User: What surface of the minor tail protein from Rhizobiaceae does this 63-residue minibinder cover?

Target: MSTETKPFAWYWYDATGCLFITGDDRKPDVPAGAKPLYTSPPPEAHVSGDGSLKIALEMTGCQNEENLIDMANVGNSLMERIDSLVSMPGPYHRWSPADDPAEIVFDLVNDLDELREANAKMKAALEPFAKFRSPGQVGTYEDRIRQHFSPENFASARDALATTEGSAGAD

Starting binder: SDPEEREELKRALRFGFNGMVVYSWFREHARLSAAGREEEIEAARRRFEESMRRFDEWLERNI

Computed backbone of the complex, before any changes:
């Protein structure tokens, strides 16, 4: 502590126990009790191996501490956004403030991939219906439906809807 | 669409994800150190490194 080392970030817990961290040294919103986060663990909890900052630089490939601080500021802002989403009613409340933020992001990425697949399946199932035109009157309406569609078309639509409900996590 | 715009998007997404990993790393490192569970710190580091690798792969496939 004899050298003037600036905190990498500031952290605190609010009344509900949620963790806040900011790397922004513009401190209007940082409470008076916020604790500095240095690149090392607290001294009484320090373990072998120097500086978690050095490890973070190695993990990320950042060229310097300034770039890493900028990166952490963006990360902190994104985590605050994710915390807001997981506190809302609906599909996002399945996570808690104690969950690893990186795992939450991967859950979201996987959900996105599943939704893209469901959307593609829905699009393919709807395409025969979207192509149905009534260019002229040939036979009864029932005859035209049977001429253009098969039981498989309706089964595909039902299956696509079942997939969408499962992917959305709606119960 | 524009190759340069796609590369800029990939860099921005990687920067944001790596930022979240840095936040998670500092939090987990401090938590494990405070609990005296030092033997788990290296496993935590490797988990985060794998997460960054998986995200890079996802970006290349999808963006």
């Amino acid at each position: 502590m004899s050298t003037e080392t600036k905190p990498f970030a500031w952290y605190w817990y609010d009344a509900t126990g949620c963790l806040f961290i900011t790397g922004d040294d513009r401190k209007p919103d940082v409470p008076a009790g916020a604790k500095p986060l240095y690149t090392s663990p607290p001294p009484e909890a320090h373990v072998s191996g120097d500086g978690s900052l050095k490890i973070a630089l190695e993990m990320t490939g950042c060229q310097n501490e300034e770039n890493l601080i900028d990166m952490a500021n963006v990360g902190n802002s994104l985590m605050e956004r994710i915390d807001s989403l997981v506190s809302m009613p609906g599909p996002y409340h399945r996570w808690s403030p104690a969950d690893d933020p990186a795992e939450i992001v991967f859950d979201l990425v996987n959900d996105l991939d599943e939704l893209r697949e469901a959307n593609a399946k829905m699009k393919a199932a709807l395409e025969p219906f979207a192509k149905f035109r009534s260019p002229g009157q040939v036979g009864t309406y029932e005859d035209r439906i049977r001429q253009h569609f098969s039981p498989e078309n309706f089964a595909s639509a039902r299956d696509a809807l079942a997939t969408t409900e499962g992917s959305a996590g709606a119960d | 669409s524009d190759p340069e715009e796609r590369e800029e998007l990939k860099r921005a997404l990687r920067f944001g994800f790596n930022g979240m990993v840095v936040y998670s790393w500092f939090r987990e490192h401090a938590r494990l150190s405070a609990a005296g569970r030092e033997e788990e710190i290296e496993a935590a580091r490797r988990r985060f490194e794998e997460s960054m690798r998986r995200f890079d792969e996802w970006l290349e496939r999808n963006i």

Reply: Its two helices cover a mostly helical, hydrophobic surface that includes target Ile55, Met59, Met71, Met79, Val105 and Phe106, with acidic Asp70 and Asp100 alongside. Every structure and binding outcome here is computed, not measured. Each candidate makes swaps in the baseline, the best binder so far.

User: Does F15Y+N18E weaken the interaction?

Reply: Yes, the predicted interaction is far weaker, with no reliable pose. In the starting binder's first helix, Phe15 rests on target Asp70, Met71 and Val74, and Asn18 on Met71. A charge beside that methionine may be costly, but neither swap is tested alone.

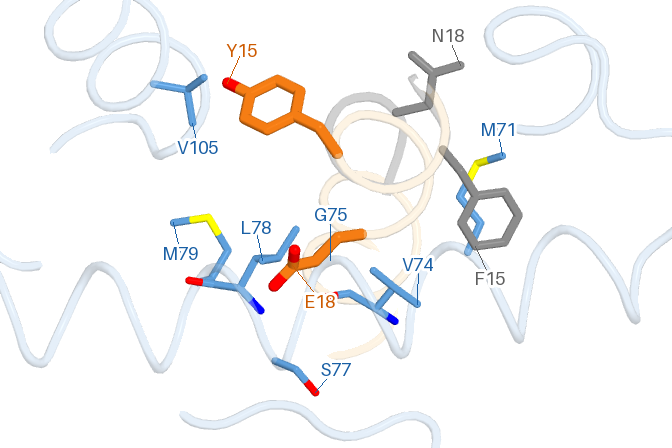
F15Y+N18E is overlaid on the starting pose near target Met71 and Val74, with old side chains gray, new ones orange and target residues blue. These views use one predicted model apiece and draw its polar contacts as dashes; the text goes by what most predictions agree on, which may be fewer bonds.

User: Is F15H+F26S+R54V+F55L a gain or a loss for binding?

Reply: Seemingly a large loss, as the prediction cannot place the binder confidently. In the baseline, Phe26 covers target Ser52, Leu53 and Ala56, while Arg54 and, marginally, Phe55 meet target Phe106. Replacing these along with Phe15 plausibly removes too much packing surface.

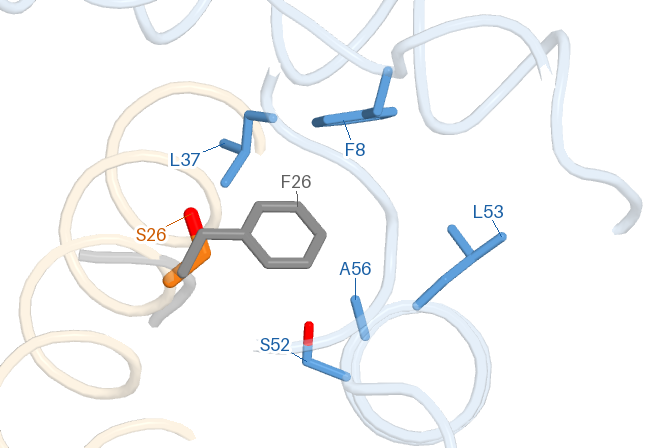
F26S is overlaid on the earlier pose beside target Ser52, Leu53 and Ala56.

User: If the binder carried F15Y+F17M+Y23L+F26L, would binding get stronger?

Reply: Yes, it is predicted to strengthen, and this becomes the baseline. Tyr15 keeps packing against target Met71 and Val74 and adds a hydrogen bond to the Met71 backbone. Met17 keeps target Val105 but trades Phe106 for Pro101 and Ala102. Leu23 meets target Asn76 instead of Leu19 and Met79, and Leu26 only grazes target Ser52. The whole pose shifts, so no single swap can take the credit.

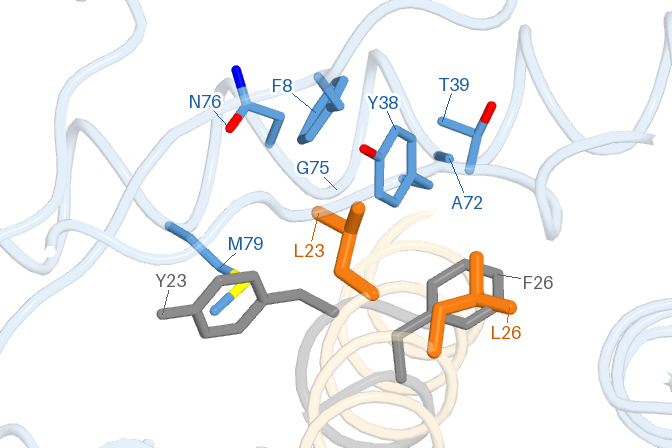
Y23L+F26L is shown with target Ala72, Gly75, Asn76 and Met79.

User: Does Y15K+L23Y+L26A weaken the interaction?

Reply: Yes, modelled binding falls sharply, and no dependable pose emerges. Lys15 removes the ring lying on target Met71 and Val74, Tyr23 restores bulk near target Asn76, and Ala26 shortens a marginal contact. Since the starting binder accommodates Tyr23, the lost ring is a likelier suspect.

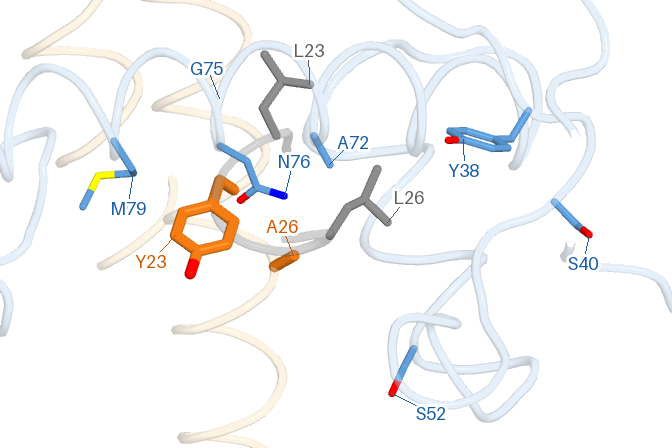
L23Y+L26A is shown with target Ser52, Asn76 and Met79.

User: Would you call Y15I+N18D+R45E a gain or a loss?

Reply: A heavy predicted loss, with the binder's placement uncertain. Baseline Tyr15 and Asn18 both touch target Met71, while Arg45, on the second helix, lies along target Ile55 and Met59. Shorter acidic side chains at 18 and 45 probably suit those greasy neighbors poorly.

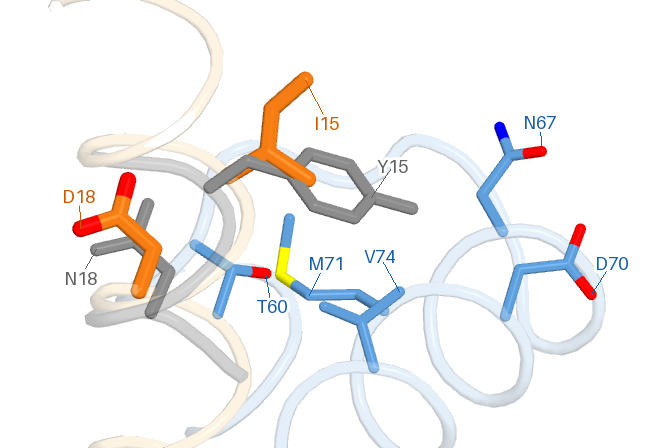
Y15I+N18D is overlaid on the earlier pose near target Asp70, Met71 and Val74.

User: With L23V+M52I, would the binder hold more strongly?

Reply: Yes, computed binding improves, and both swaps carry forward. Val23 keeps the leucine's contact with target Asn76 and adds Ala72 and Met79. Binder Ile52 sits on target Met59, as the methionine does, and contact with target Thr60 passes from binder Val22 to Asn18. The compact valine may nest better against the target helix, though Ile52 could also contribute.

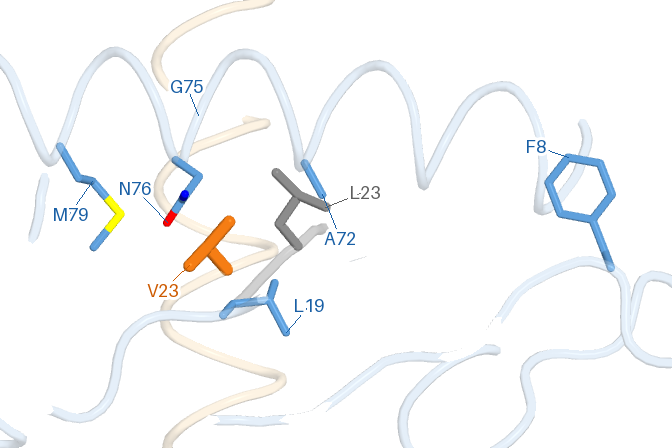
L23V is shown among target Ala72, Asn76 and Met79.

User: Does Y15R+N18S+W25L+H29L loosen the interaction?

Reply: Yes, greatly, in a prediction that yields no trustworthy pose. Baseline Trp25 spreads over target Ser52, Ile55, Ala56 and Met59 and hydrogen-bonds to the backbone of Ser52, a residue that binder His29 also touches. Leucine can match neither that reach nor that bond, though the changes beside target Met71 may matter as much.

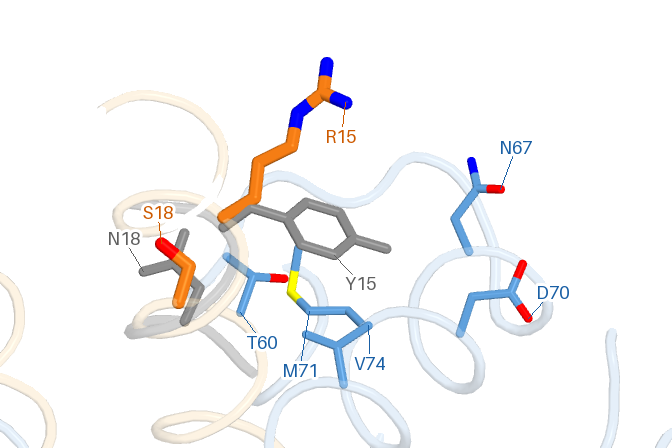
Y15R+N18S is overlaid on the earlier pose near target Thr60, Met71 and Val74.

User: Is M17F+S24R+F48D a gain or a loss, in your view?

Reply: A predicted gain, making it the new baseline. Where Ser24 hardly reaches the target, Arg24 forms salt bridges with target Asp100 and Glu103. Phe17 keeps target Ala102 and Val105 and exchanges Pro101 for Phe106, while Asp48 keeps target Met59 but leaves Pro101. Binder Tyr15 also gains a hydrogen bond to target Asp70, and Ser51 loses one to target Asp100. Charge pairing is an appealing explanation, but it is not isolated.

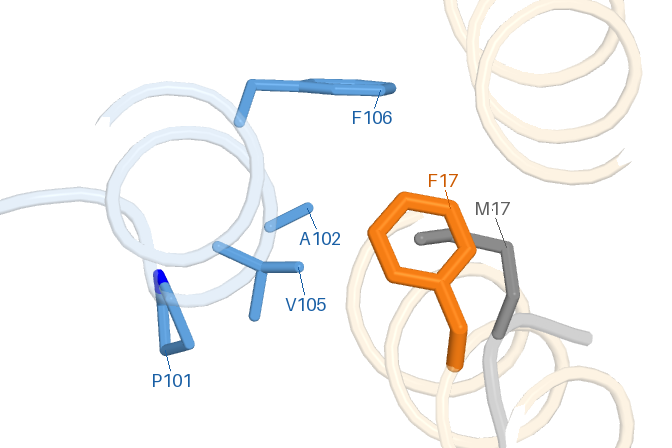
M17F is shown with target Pro101, Ala102, Val105 and Phe106.

User: If the binder carried V22A+R27Q+A30R, would it bind more tightly?

Reply: No, it is expected to bind far more weakly. Ala22 still meets target Leu68, position 27 stays marginal, and Arg30 touches target Val47 in place of the alanine's partner, Tyr13. Binder Arg24 loses its salt bridge to target Glu103, which may explain part of the drop.

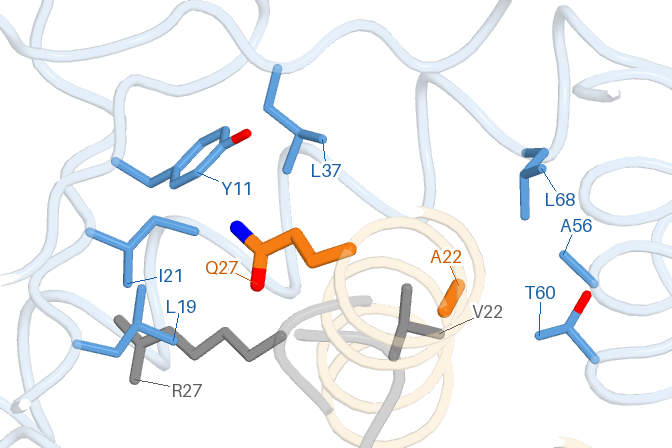
V22A+R27Q is shown with target Tyr11, Leu19 and Leu68.

User: Does F17Y+M20R+V21A+R31W weaken binding?

Reply: Yes, predicted binding is much weaker, without a credible pose. Baseline Met20 nestles among target Gly75, Leu78, Met79 and Ile82, a nonpolar patch where arginine's charge would probably go unpaired. Tyr17 adds a hydroxyl near target Val105 and Phe106, while binder positions 21 and 31 have little contact to lose.

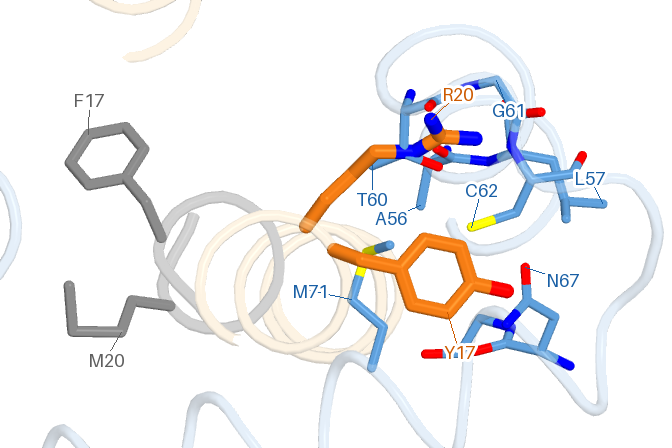
M20R+F17Y is overlaid on the earlier pose, with target Thr60, Leu68 and Met71 drawn.

User: Does G19P+R31M+S51T come out as a gain or a loss?

Reply: A large computed loss, with no settled pose. Baseline Gly19 lies close to target Met71, Ala72 and Gly75, Arg31 skims target Gly17, and Ser51 meets target Phe106. Proline lacks the backbone hydrogen that a helix relies on, so it may distort the first helix in the middle of the interface.

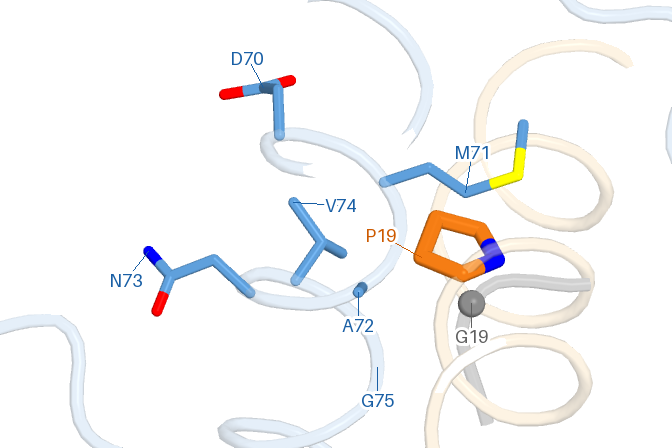
G19P is overlaid on the earlier pose beside target Met71, Ala72 and Gly75.

User: Would A30P+R31K make binding stronger?

Reply: No, modelled binding is far weaker instead. Pro30 retains the contact with target Tyr13, and Lys31 brushes target Ser52 rather than Gly17. Binder Trp25 and His29 stop packing against that serine, although His29 gains a backbone hydrogen bond to it and binder Leu32 moves into contact. Proline may be reshaping this stretch of helix unfavorably.

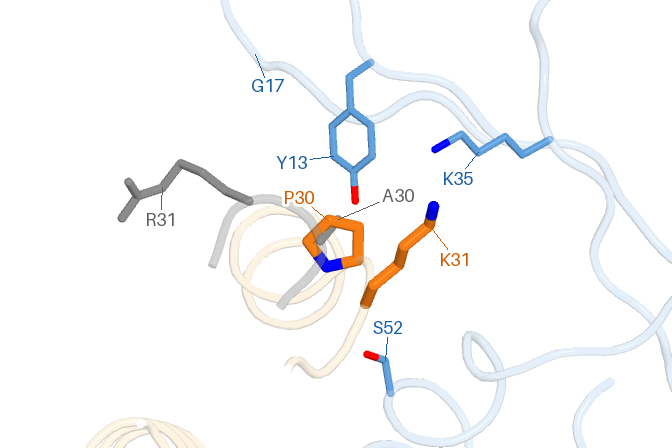
A30P+R31K is shown with target Tyr13, Gly17 and Ser52.

User: Does G16N+R31Q+R54D weaken the interaction?

Reply: Yes, it is predicted to weaken. Asn16 presses on target Val74, which the glycine only skims, Gln31 has no steady partner, and Asp54 keeps target Phe106. Binder Tyr15 loses its hydrogen bond to target Asp70, perhaps through crowding. Yet binder Arg47 gains a salt bridge to target Asp100, so the contacts give no clear explanation.

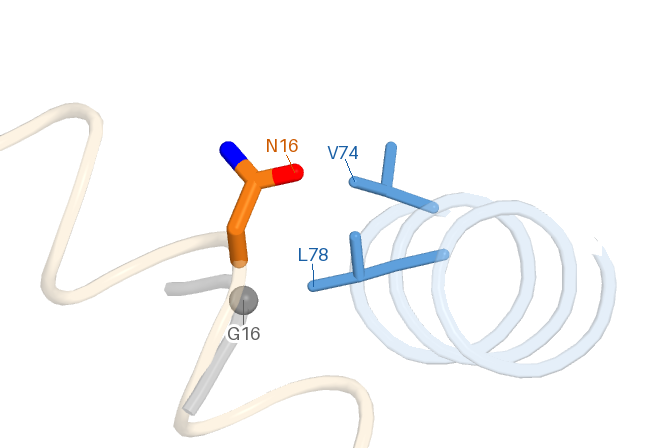
G16N is shown beside target Val74 and Leu78.

User: Gain or loss for Y15H+F17H+R45K+I52V?

Reply: A steep loss, by the prediction. His15 still lies on target Met71 and Val74 but lacks the tyrosine's hydrogen bonds to Asn67, Asp70 and the Met71 backbone. His17 lets go of target Ala102, Val105 and Phe106. Lys45 leaves target Met59, and Val52 scarcely reaches it. These smaller side chains seem to thin the interface in several places at once.

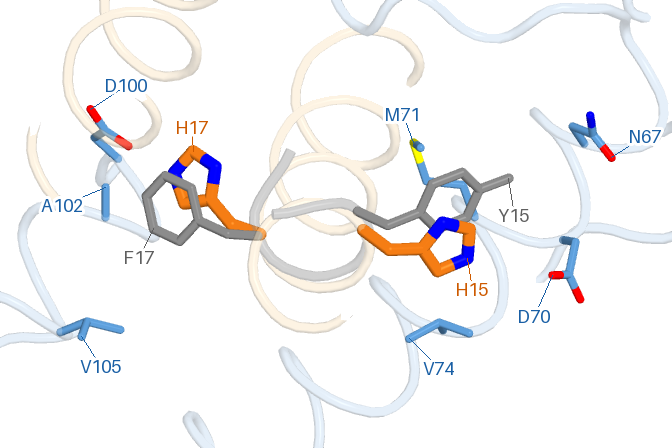
Y15H+F17H is shown with target Asn67, Asp70, Met71, Ala102 and Val105.

User: If the binder carried V23F+L26P+R45E+I52L, would its grip improve?

Reply: No, the computed grip is far weaker and the pose unresolved. Baseline Val23 fits against target Ala72, Asn76 and Met79, and Leu26 now rests on target Leu19, Ser52 and Leu53. A bulky ring and a proline could disturb that helix, while the other swaps alter the binder's cover over target Met59.

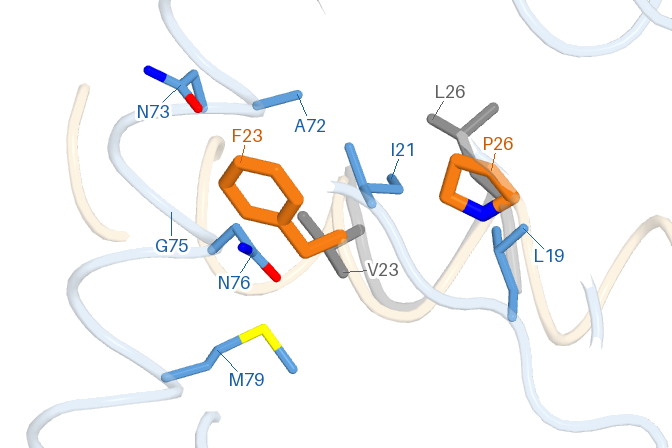
V23F+L26P is overlaid on the earlier pose near target Leu19, Ala72, Asn76 and Met79.

User: Does Y15A+E49D+R54Q+F55I weaken the interaction?

Reply: Yes, severely, and the prediction offers no firm pose. Alanine cannot supply Tyr15's ring or hydroxyl. In the baseline's second helix, Glu49 touches target Met59, Arg54 meets target Phe106, and Phe55 covers target Val105 and Phe106, so both helices probably lose support.

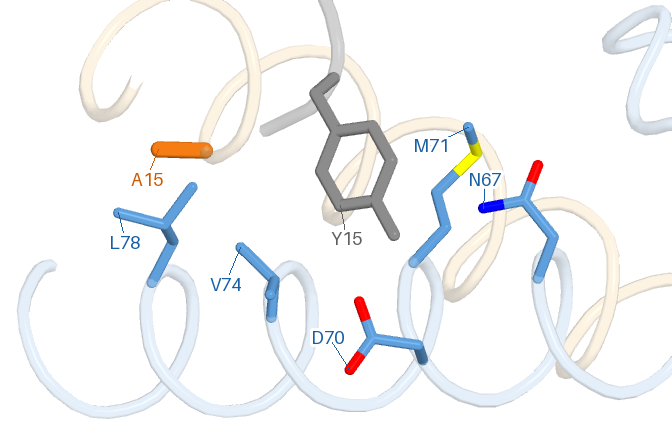
Y15A is overlaid on the earlier pose near target Asn67, Asp70, Met71 and Val74.

User: Is W25F+D48W a gain or a loss for binding?

Reply: Seemingly a large loss in predicted binding. Phe25 keeps target Ile55 and Met59 but gives up Ala56 and Ser52, including the backbone hydrogen bond, for which its ring has no donor. Trp48 adds target Asp100 to its Met59 contact, while binder Arg24 loses its bridge to target Glu103. Either disturbance could be responsible.

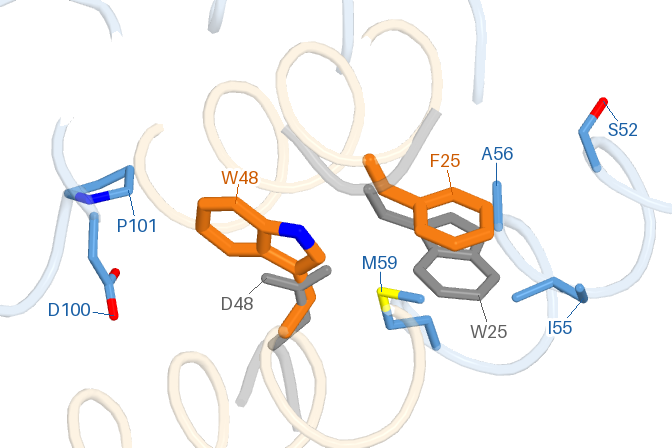
W25F+D48W is shown with target Ser52, Ile55, Met59 and Asp100.

User: Would binding get stronger with V23M+W25L+I52E?

Reply: No, it is expected to weaken greatly, with no convincing placement. Leu25 removes the broad ring over target Ile55 and Ala56, Glu52 brings charge to a hydrophobic contact with target Met59, and Met23 lengthens the side chain facing target Ala72. Any of these might spoil the fit.

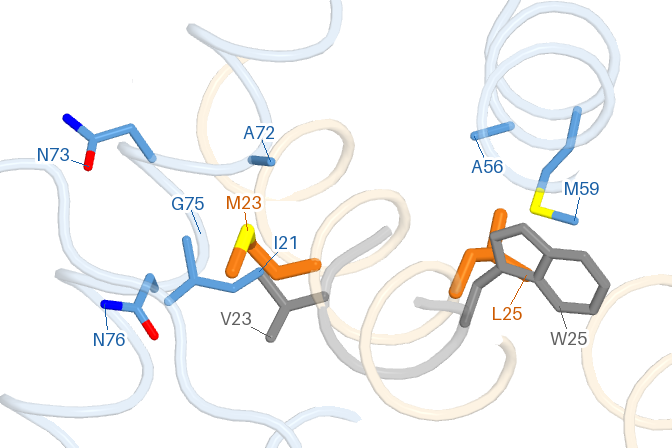
W25L+V23M is overlaid on the earlier pose near target Ala56, Met59, Ala72 and Asn76.

User: Does N18Q+V23Y+R24Q weaken the interaction?

Reply: Yes, the modelled interaction is far weaker, and its geometry is uncertain. Neutral Gln24 cannot reproduce the salt bridges to target Asp100 and Glu103. Gln18 and Tyr23 also enlarge side chains facing target Met71 and Ala72, respectively, so crowding may compound the lost charge.

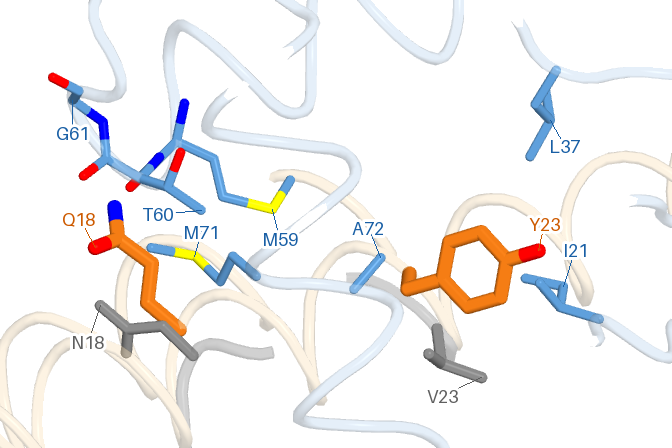
V23Y+N18Q is overlaid on the earlier pose near target Thr60, Met71 and Ala72.

User: Which design is best overall?

Reply: The baseline reached with M17F+S24R+F48D, which is predicted to bind far better than the start. With Phe17 restored, its net swaps are F15Y+Y23V+S24R+F26L+F48D+M52I.

Final binder: SDPEEREELKRALRYGFNGMVVVRWLREHARLSAAGREEEIEAARRRDEESIRRFDEWLERNI

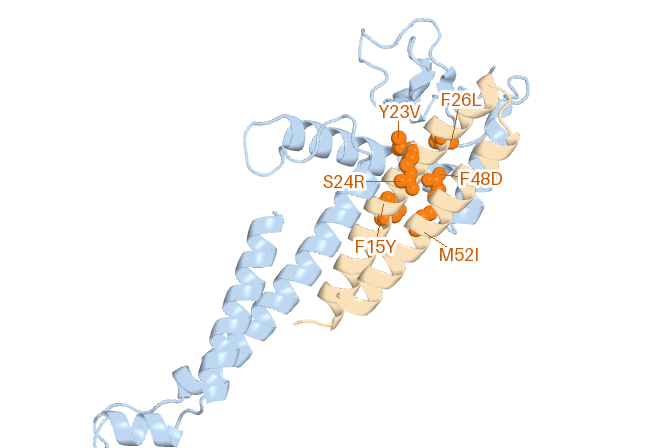
The whole final complex shows the target in pale blue and the binder in pale orange, with side chains that differ from the start as orange spheres.

User: What does this target want from a binder?

Reply: The predictions favor broad hydrophobic packing secured by polar contacts, mostly from the binder's first helix. They favor tyrosine at 15 to cover target Met71 and Val74 and hydrogen-bond nearby, phenylalanine at 17 against target Val105 and Phe106, and methionine at 20 by target Leu78 and Ile82. Compact valine suits 23, arginine at 24 pairs with target Asp100 and Glu103, and tryptophan at 25 both packs and bonds to the target Ser52 backbone. On the second helix, Arg45 and Ile52 cover target Met59, Phe55 meets target Phe106, and Trp58 reaches target Val109 and Leu112.

The predictions disfavor candidates with proline in the first helix, smaller rings or no ring at 15 or 25, replacements for Asn18, or charge at 20 or 52. Because every candidate combines swaps, each of these preferences is an inference.